# Shaping a minibinder against repressor protein CI

The site on repressor protein CI poses a problem of mixed chemistry. Oily side chains lie beside positive charges and glycines, which offer little more than backbone, and a helical binder of 79 residues has to accommodate them all. Every structure and effect described here is a model's prediction, plausible but untested by experiment.

Target sequence: MAVSRDPHSILTQSIRFLGDDKLTMTLKMLRVGKGLSQTELGKEIGVSQTTISAWEQGLSKPSSRNIYALAQLYAIDPSVIFDALFKQKS

Starting binder: PSPMERVFRPFASQIESYSEAVLIDLREIVEDVLRLHPGISPSFRRLLERMLRQLRRVIRRKKRARIAAGGPPPPAANQ

The two are predicted to dock like this:
Amino acid sequence: MAVSRDPHSILTQSIRFLGDDKLTMTLKMLRVGKGLSQTELGKEIGVSQTTISAWEQGLSKPSSRNIYALAQLYAIDPSVIFDALFKQKS
Amino acid sequence: PSPMERVFRPFASQIESYSEAVLIDLREIVEDVLRLHPGISPSFRRLLERMLRQLRRVIRRKKRARIAAGGPPPPAANQ
Repeated sequence: MAVSRDPHSILTQSIRFLGDDKLTMTLKMLRVGKGLSQTELGKEIGVSQTTISAWEQGLSKPSSRNIYALAQLYAIDPSVIFDALFKQKS
Repeated sequence: PSPMERVFRPFASQIESYSEAVLIDLREIVEDVLRLHPGISPSFRRLLERMLRQLRRVIRRKKRARIAAGGPPPPAANQ
């Protein structure tokens, strides 16, 4: 069994301890868990900081291409990104 | 070492590598959790409060270093 030591894994495990079924990871939590500012994330996936801010506030939603880019960058299943987007607001 | 120390130590080490901007975002997350979830266990609340104190300490240190070097403030913070 492999134990992950990356910052995202530690932060995620700590946040899940908060609540067993009531606390859904947000886009902001996922980004901060990787130690990225909005500007740094934008540089990595080719969008503006303002675009990322709008996504995190729920003012707009990332395209499918952006969702898969986020999942690839974060090394997580895209379903985690979808949950963060759709459990916020429909 | 205590269960709280086993969680706190990796957290404290991890945040030393984060930028001031990311640390400010993380501080806001912890503050929101403490405000929005008052029913968490007392031991977990104390862990989060300790994390919050450490975050504030590291943010203050990075802010002082940035100002001494003449750098611009992070986008989400006022100097």

At the outset, the binder's second helix makes most of the contacts, lying along the target from Lys28 to Ser37. Each round alters the best design so far, called the current lead, and is judged against it.

## The flanking helices and the central helix

Round 1. What is the predicted net effect on binding of P10M, in the binder's first helix?

Result: Essentially none. Pro10 has no consistent partner, whereas methionine reaches the target's Val3 and Ile10 as the binder shifts. New contacts alone do not guarantee a gain, and proline stays.

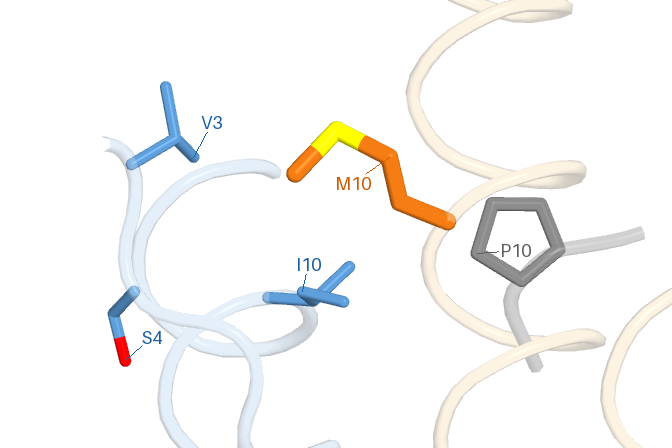
P10M beside target Val3, Ser4 and Ile10, with the old side chain gray, the new one orange and target residues blue. These views use one predicted model apiece and draw its polar contacts as dashes; the description keeps to bonds found in a majority of the models.

Round 2. In which direction is F44M, in the third helix, expected to shift affinity?

Result: Upward; predicted affinity rises. Phenylalanine rests against the target's Phe17 and Leu18. Methionine keeps only Leu18, while binder Leu26 gains target Leu11, so a more flexible side chain may let the neighboring helix settle. F44M joins the current lead.

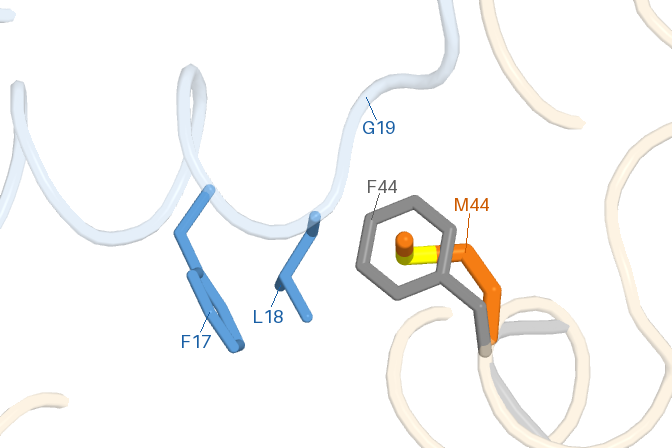
F44M near target Phe17 and Leu18, with the old binder laid onto the new pose.

Round 3. Does L26R, in the second helix, do anything to modelled binding?

Result: Yes, it weakens it greatly in the model. Leucine lies against the target's Leu11 and Val32, but with arginine the binder cannot be placed reliably. Burying a long, charged side chain among these hydrocarbons is probably costly.

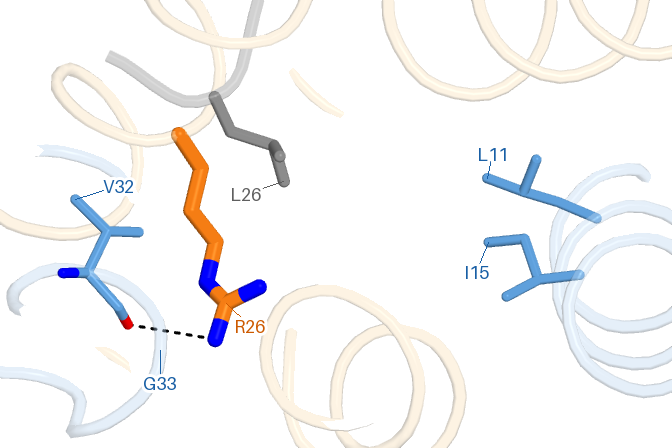
L26R among target Leu11, Ile15, Val32 and Gly33.

Round 4. Is M51A, in the third helix, predicted to hurt or help binding?

Result: Neither. Met51 has no lasting hold on the target, and alanine only grazes its Ile10 in a shifted pose. There seems to be little to lose here, and the current lead stands.

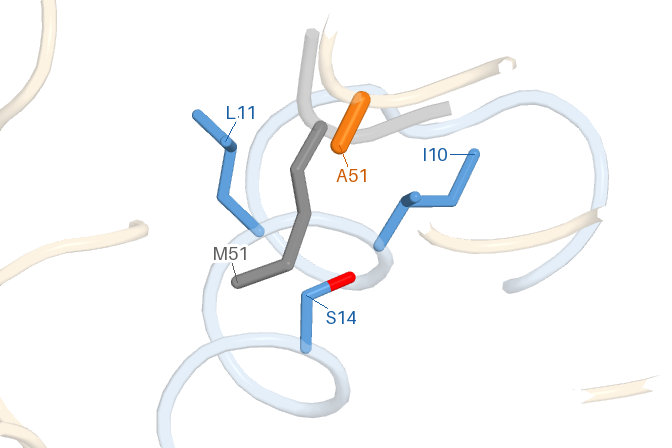
M51A near target Ile10, Leu11 and Ser14, with the old binder laid onto the new pose.

Round 5. What is the computed net effect of combining D25R in the second helix with L47D in the third?

Result: A large loss in predicted binding. Asp25 leans on the target's Lys28 and forms a salt bridge with its Arg31, while Leu47 makes no regular contact. The variant finds no dependable pose. Arginine may repel those positive residues, or aspartate may unsettle the binder's fold; the pair leaves the blame unassigned.

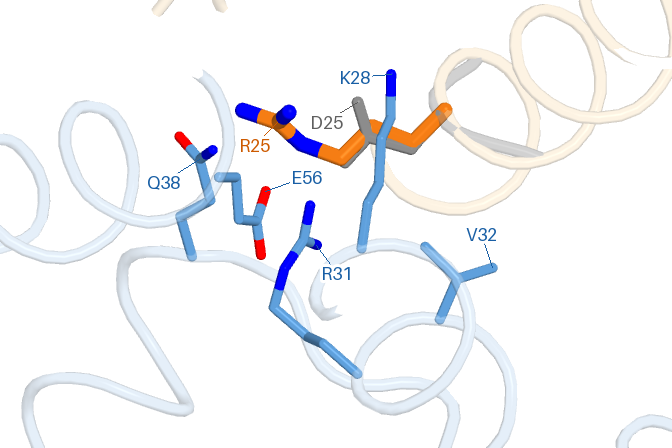
D25R near target Lys28, Arg31 and Val32, with the variant laid onto the earlier pose.

## The first helix and the loop beyond it

Round 6. Which way does predicted affinity move with P10Y in the first helix and A69S in the third?

Result: Sharply upward in the model. Pro10 only brushes target Ile10, whereas tyrosine lies against target Pro7. The binder shifts, its Pro3 making a backbone hydrogen bond to target Ser14 and its Val7 meeting target Leu11. Aromatic rings often sit well on proline, and position 69 has no steady partner either way, so tyrosine is the likelier cause, though it is not tested alone. Both substitutions carry forward.

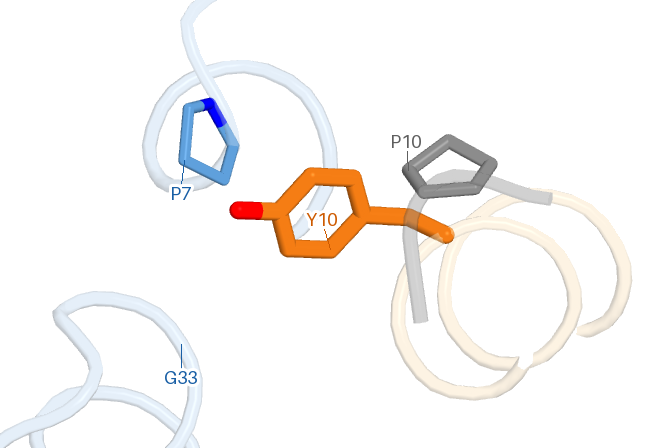
P10Y with target Pro7 and Gly33, the old binder laid onto the new pose.

Round 7. Do F11V in the first helix and Y18F in the following loop change modelled binding at all?

Result: Yes, predicted binding is much weaker. Phe11 covers the target's Met29, Val32 and Gly33, and the shorter valine loses that hold. Phe18 still meets target Gly35 but lacks the hydroxyl for tyrosine's hydrogen bond to the Val32 backbone. Either loss could contribute.

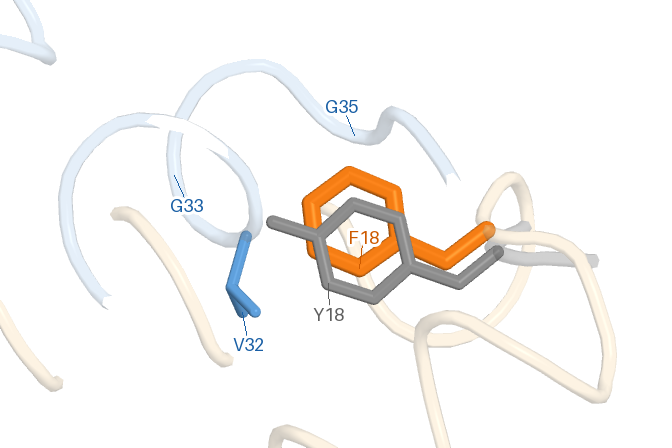
Y18F beside target Val32, Gly33 and Gly35.

Round 8. Is F11P expected to hurt or help binding?

Result: It hurts badly in the prediction. The contacts with target Met29, Val32 and Gly33 vanish, and proline meets target His8 in a different pose. Proline probably lacks the reach, and may also distort the helix.

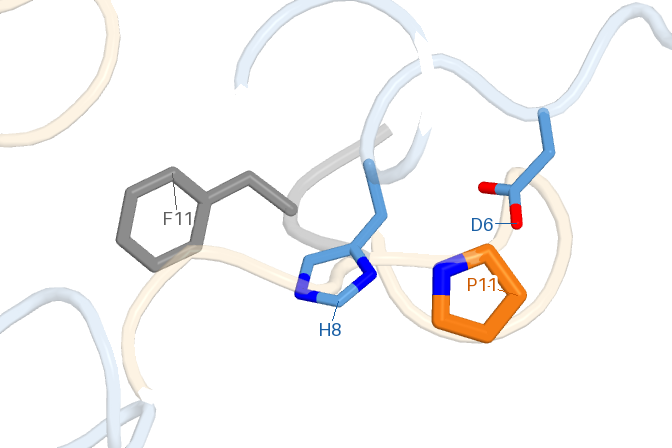
F11P near target Asp6 and His8, with the old binder laid onto the new pose.

Round 9. What net effect on binding is predicted for F11M?

Result: A net gain. Methionine keeps target Val32 and Gly33 while releasing Met29. Nearby, binder Met4 gains target Leu23 and Met25, and binder Val7 also reaches Met25. A long, pliable side chain may preserve the reach while letting the helix seat better. F11M enters the current lead.

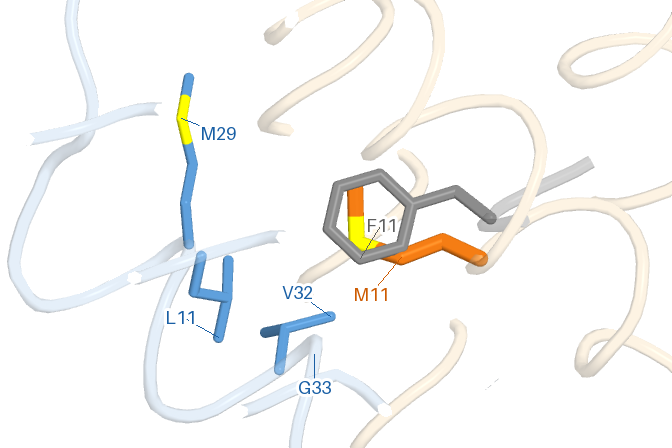
F11M among target Leu11, Met29, Val32 and Gly33.

## Along the second helix

Round 10. In which direction should E28A shift computed affinity?

Result: Neither; predicted affinity is about unchanged. Alanine gives up Glu28's salt bridge to target Lys28 and puts nothing in its place. Such a pair may be worth little when water competes for both charges. Glutamate stays.

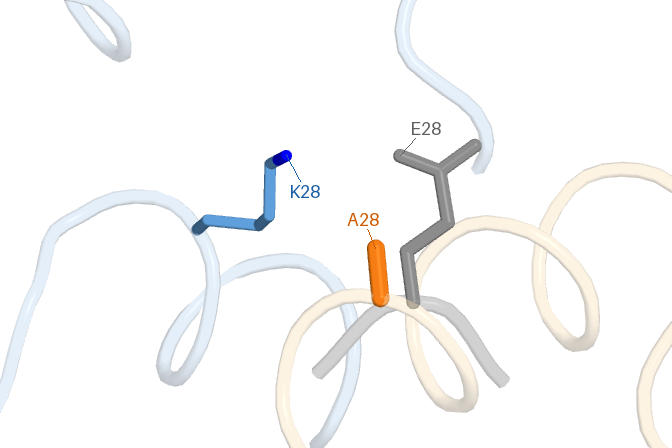
E28A opposite target Lys28.

Round 11. Does L26Y do anything to predicted binding?

Result: Yes, it weakens it severely in the model. Leucine now touches only target Val32, while tyrosine adds Leu11, Ile15 and a hydrogen bond to Ser14. However, the binder shifts, and its Met4 loses target Leu23, Met25 and Met29. Like arginine, tyrosine may be too large and polar to fit the existing arrangement.

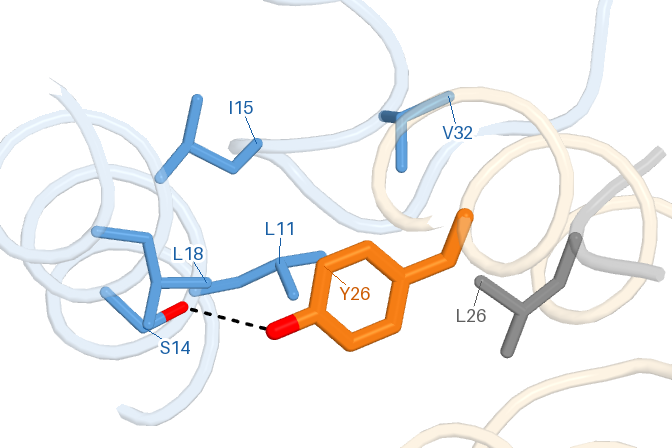
L26Y among target Leu11, Ser14, Ile15 and Val32.

Round 12. Does I29F hurt or help binding in the model?

Result: It hurts, with a steep predicted drop. Isoleucine nestles against the target's Lys28, Met29 and Val32, whereas the variant has no convincing placement. The rigid ring is probably too bulky for this spot.

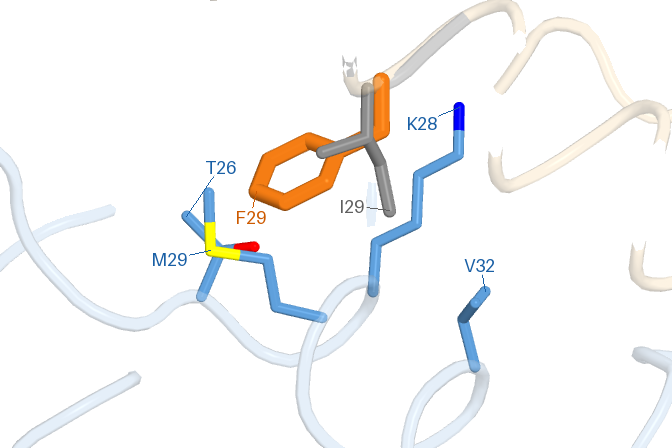
I29F near target Lys28, Met29 and Val32, with the variant laid onto the earlier pose.

Round 13. What is the expected net effect on binding of E28D together with L47S in the third helix?

Result: No appreciable effect, so neither is kept. The shorter aspartate only skims target Lys28, again suggesting that this salt bridge is dispensable. Position 47 has no steady target contact as leucine or serine.

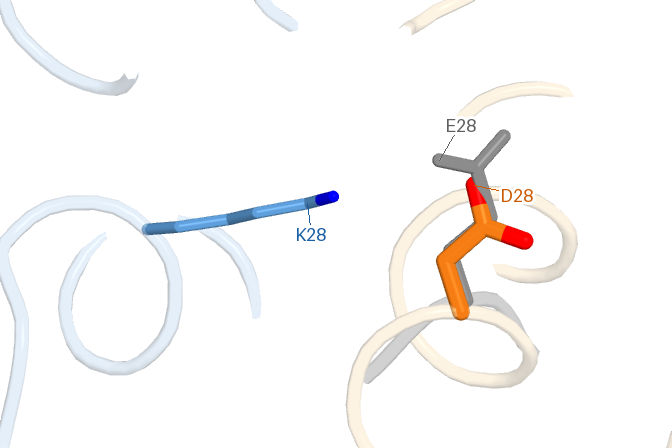
E28D opposite target Lys28.

## The loops and chain ends

Round 14. Which way does H37F, in the loop after the second helix, move modelled affinity?

Result: Downward; predicted affinity drops. Both rings rest on target Leu23, so the local contacts do not explain the loss. Binder Met4 trades target Met25 for Leu18, which may play a part.

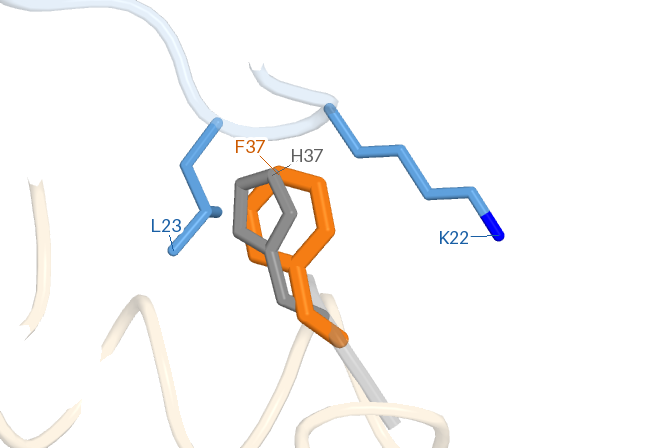
H37F beside target Lys22 and Leu23.

Round 15. Does Y18H affect computed binding at all?

Result: Not really; it is predicted to be neutral. Tyrosine lies on target Gly35 and now hydrogen bonds to the Gly33 backbone, while histidine makes only glancing contact with Val32 and Gly35. The bond appears expendable, which points toward F11V in round 7 without proving it responsible. Tyrosine stays.

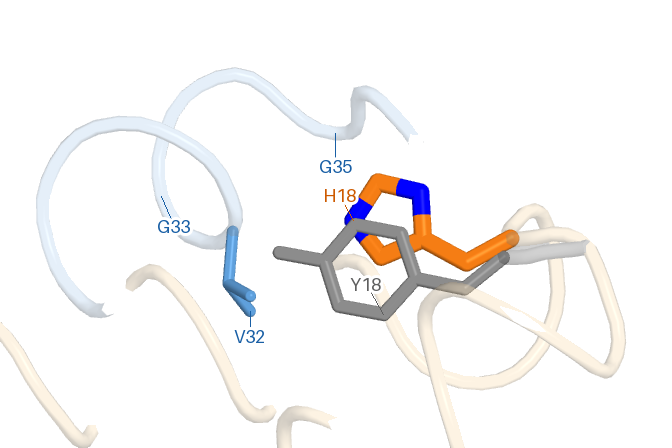
Y18H beside target Val32, Gly33 and Gly35.

Round 16. Are V7W in the first helix and N78A in the tail predicted to hurt or help binding?

Result: Neither. Valine touches target Leu11 and Met25, whereas tryptophan spans Met25, Met29 and Gly33. Alanine loses Asn78's hydrogen bond to target Ser53. The substitutions could each be harmless or could cancel, and neither is adopted.

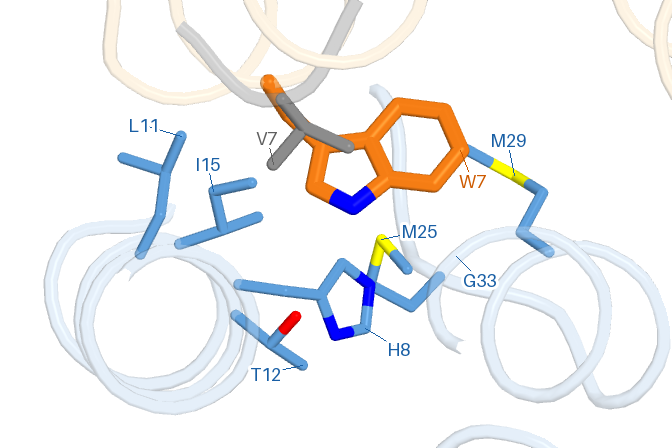
V7W among target Leu11, Met25, Met29 and Gly33.

Round 17. What is the modelled net effect of M4P in the first helix with Q79L at the binder's end?

Result: A net loss in predicted binding. Met4 spreads across target Leu23, Thr24, Met25 and Met29, but proline reaches only Leu18 and Leu23, and binder Val7 also loses Met25. Position 79 has no consistent partner in either form, making M4P the likelier cause.

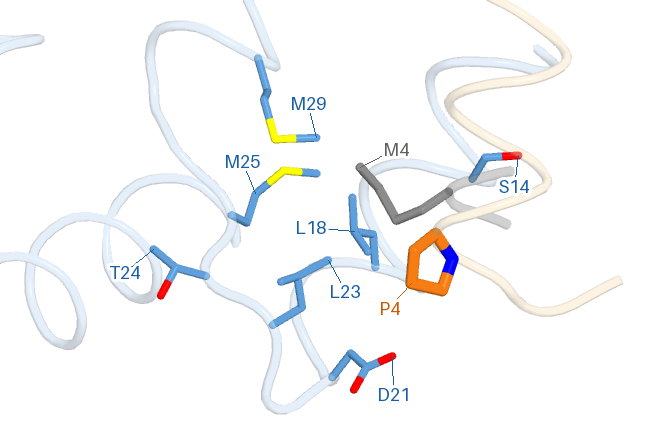
M4P near target Leu18, Leu23, Thr24, Met25 and Met29.

## The interface as a whole

The best design is the one from round 9, carrying P10Y, F11M, F44M and A69S. It is predicted to bind far better than the start, with a confidently modelled interface.

Final binder: PSPMERVFRYMASQIESYSEAVLIDLREIVEDVLRLHPGISPSMRRLLERMLRQLRRVIRRKKRARIASGGPPPPAANQ

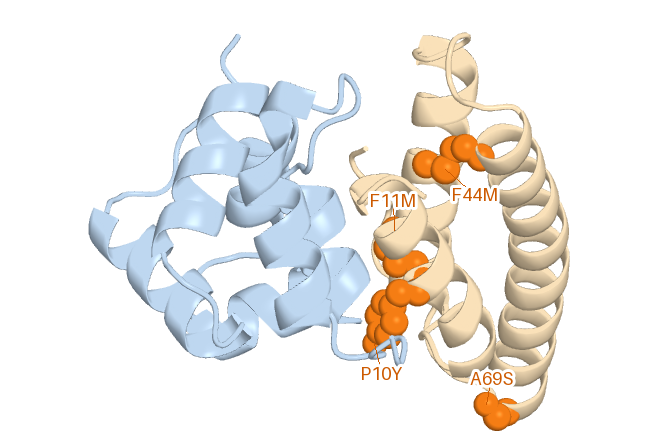
The final complex, with the target pale blue, the binder pale orange and side chains that differ from the start as orange spheres.

The predictions favor moderately sized hydrophobic side chains around the target's Val32: leucine at binder position 26, isoleucine at 29 and a flexible methionine at 11, with Val22 alongside. Binder Met4 and Val7 extend this surface over target Met25, and binder Asp25 offers a negative charge to target Arg31, though it is never varied alone. Histidine is preferred to phenylalanine at 37. Met44 and the pair of Tyr10 and Ser69 are also favored, although none keeps a steady target contact in the final model.

The polar contacts of binder Tyr18 and Glu28 appear negotiable. The predictions argue against charge or a bulky ring at 26, a ring at 29 and proline at 11, and, less certainly, against valine at 11, proline at 4 and arginine at 25. Above all, they favor side chains that let the first two helices sit on the target together.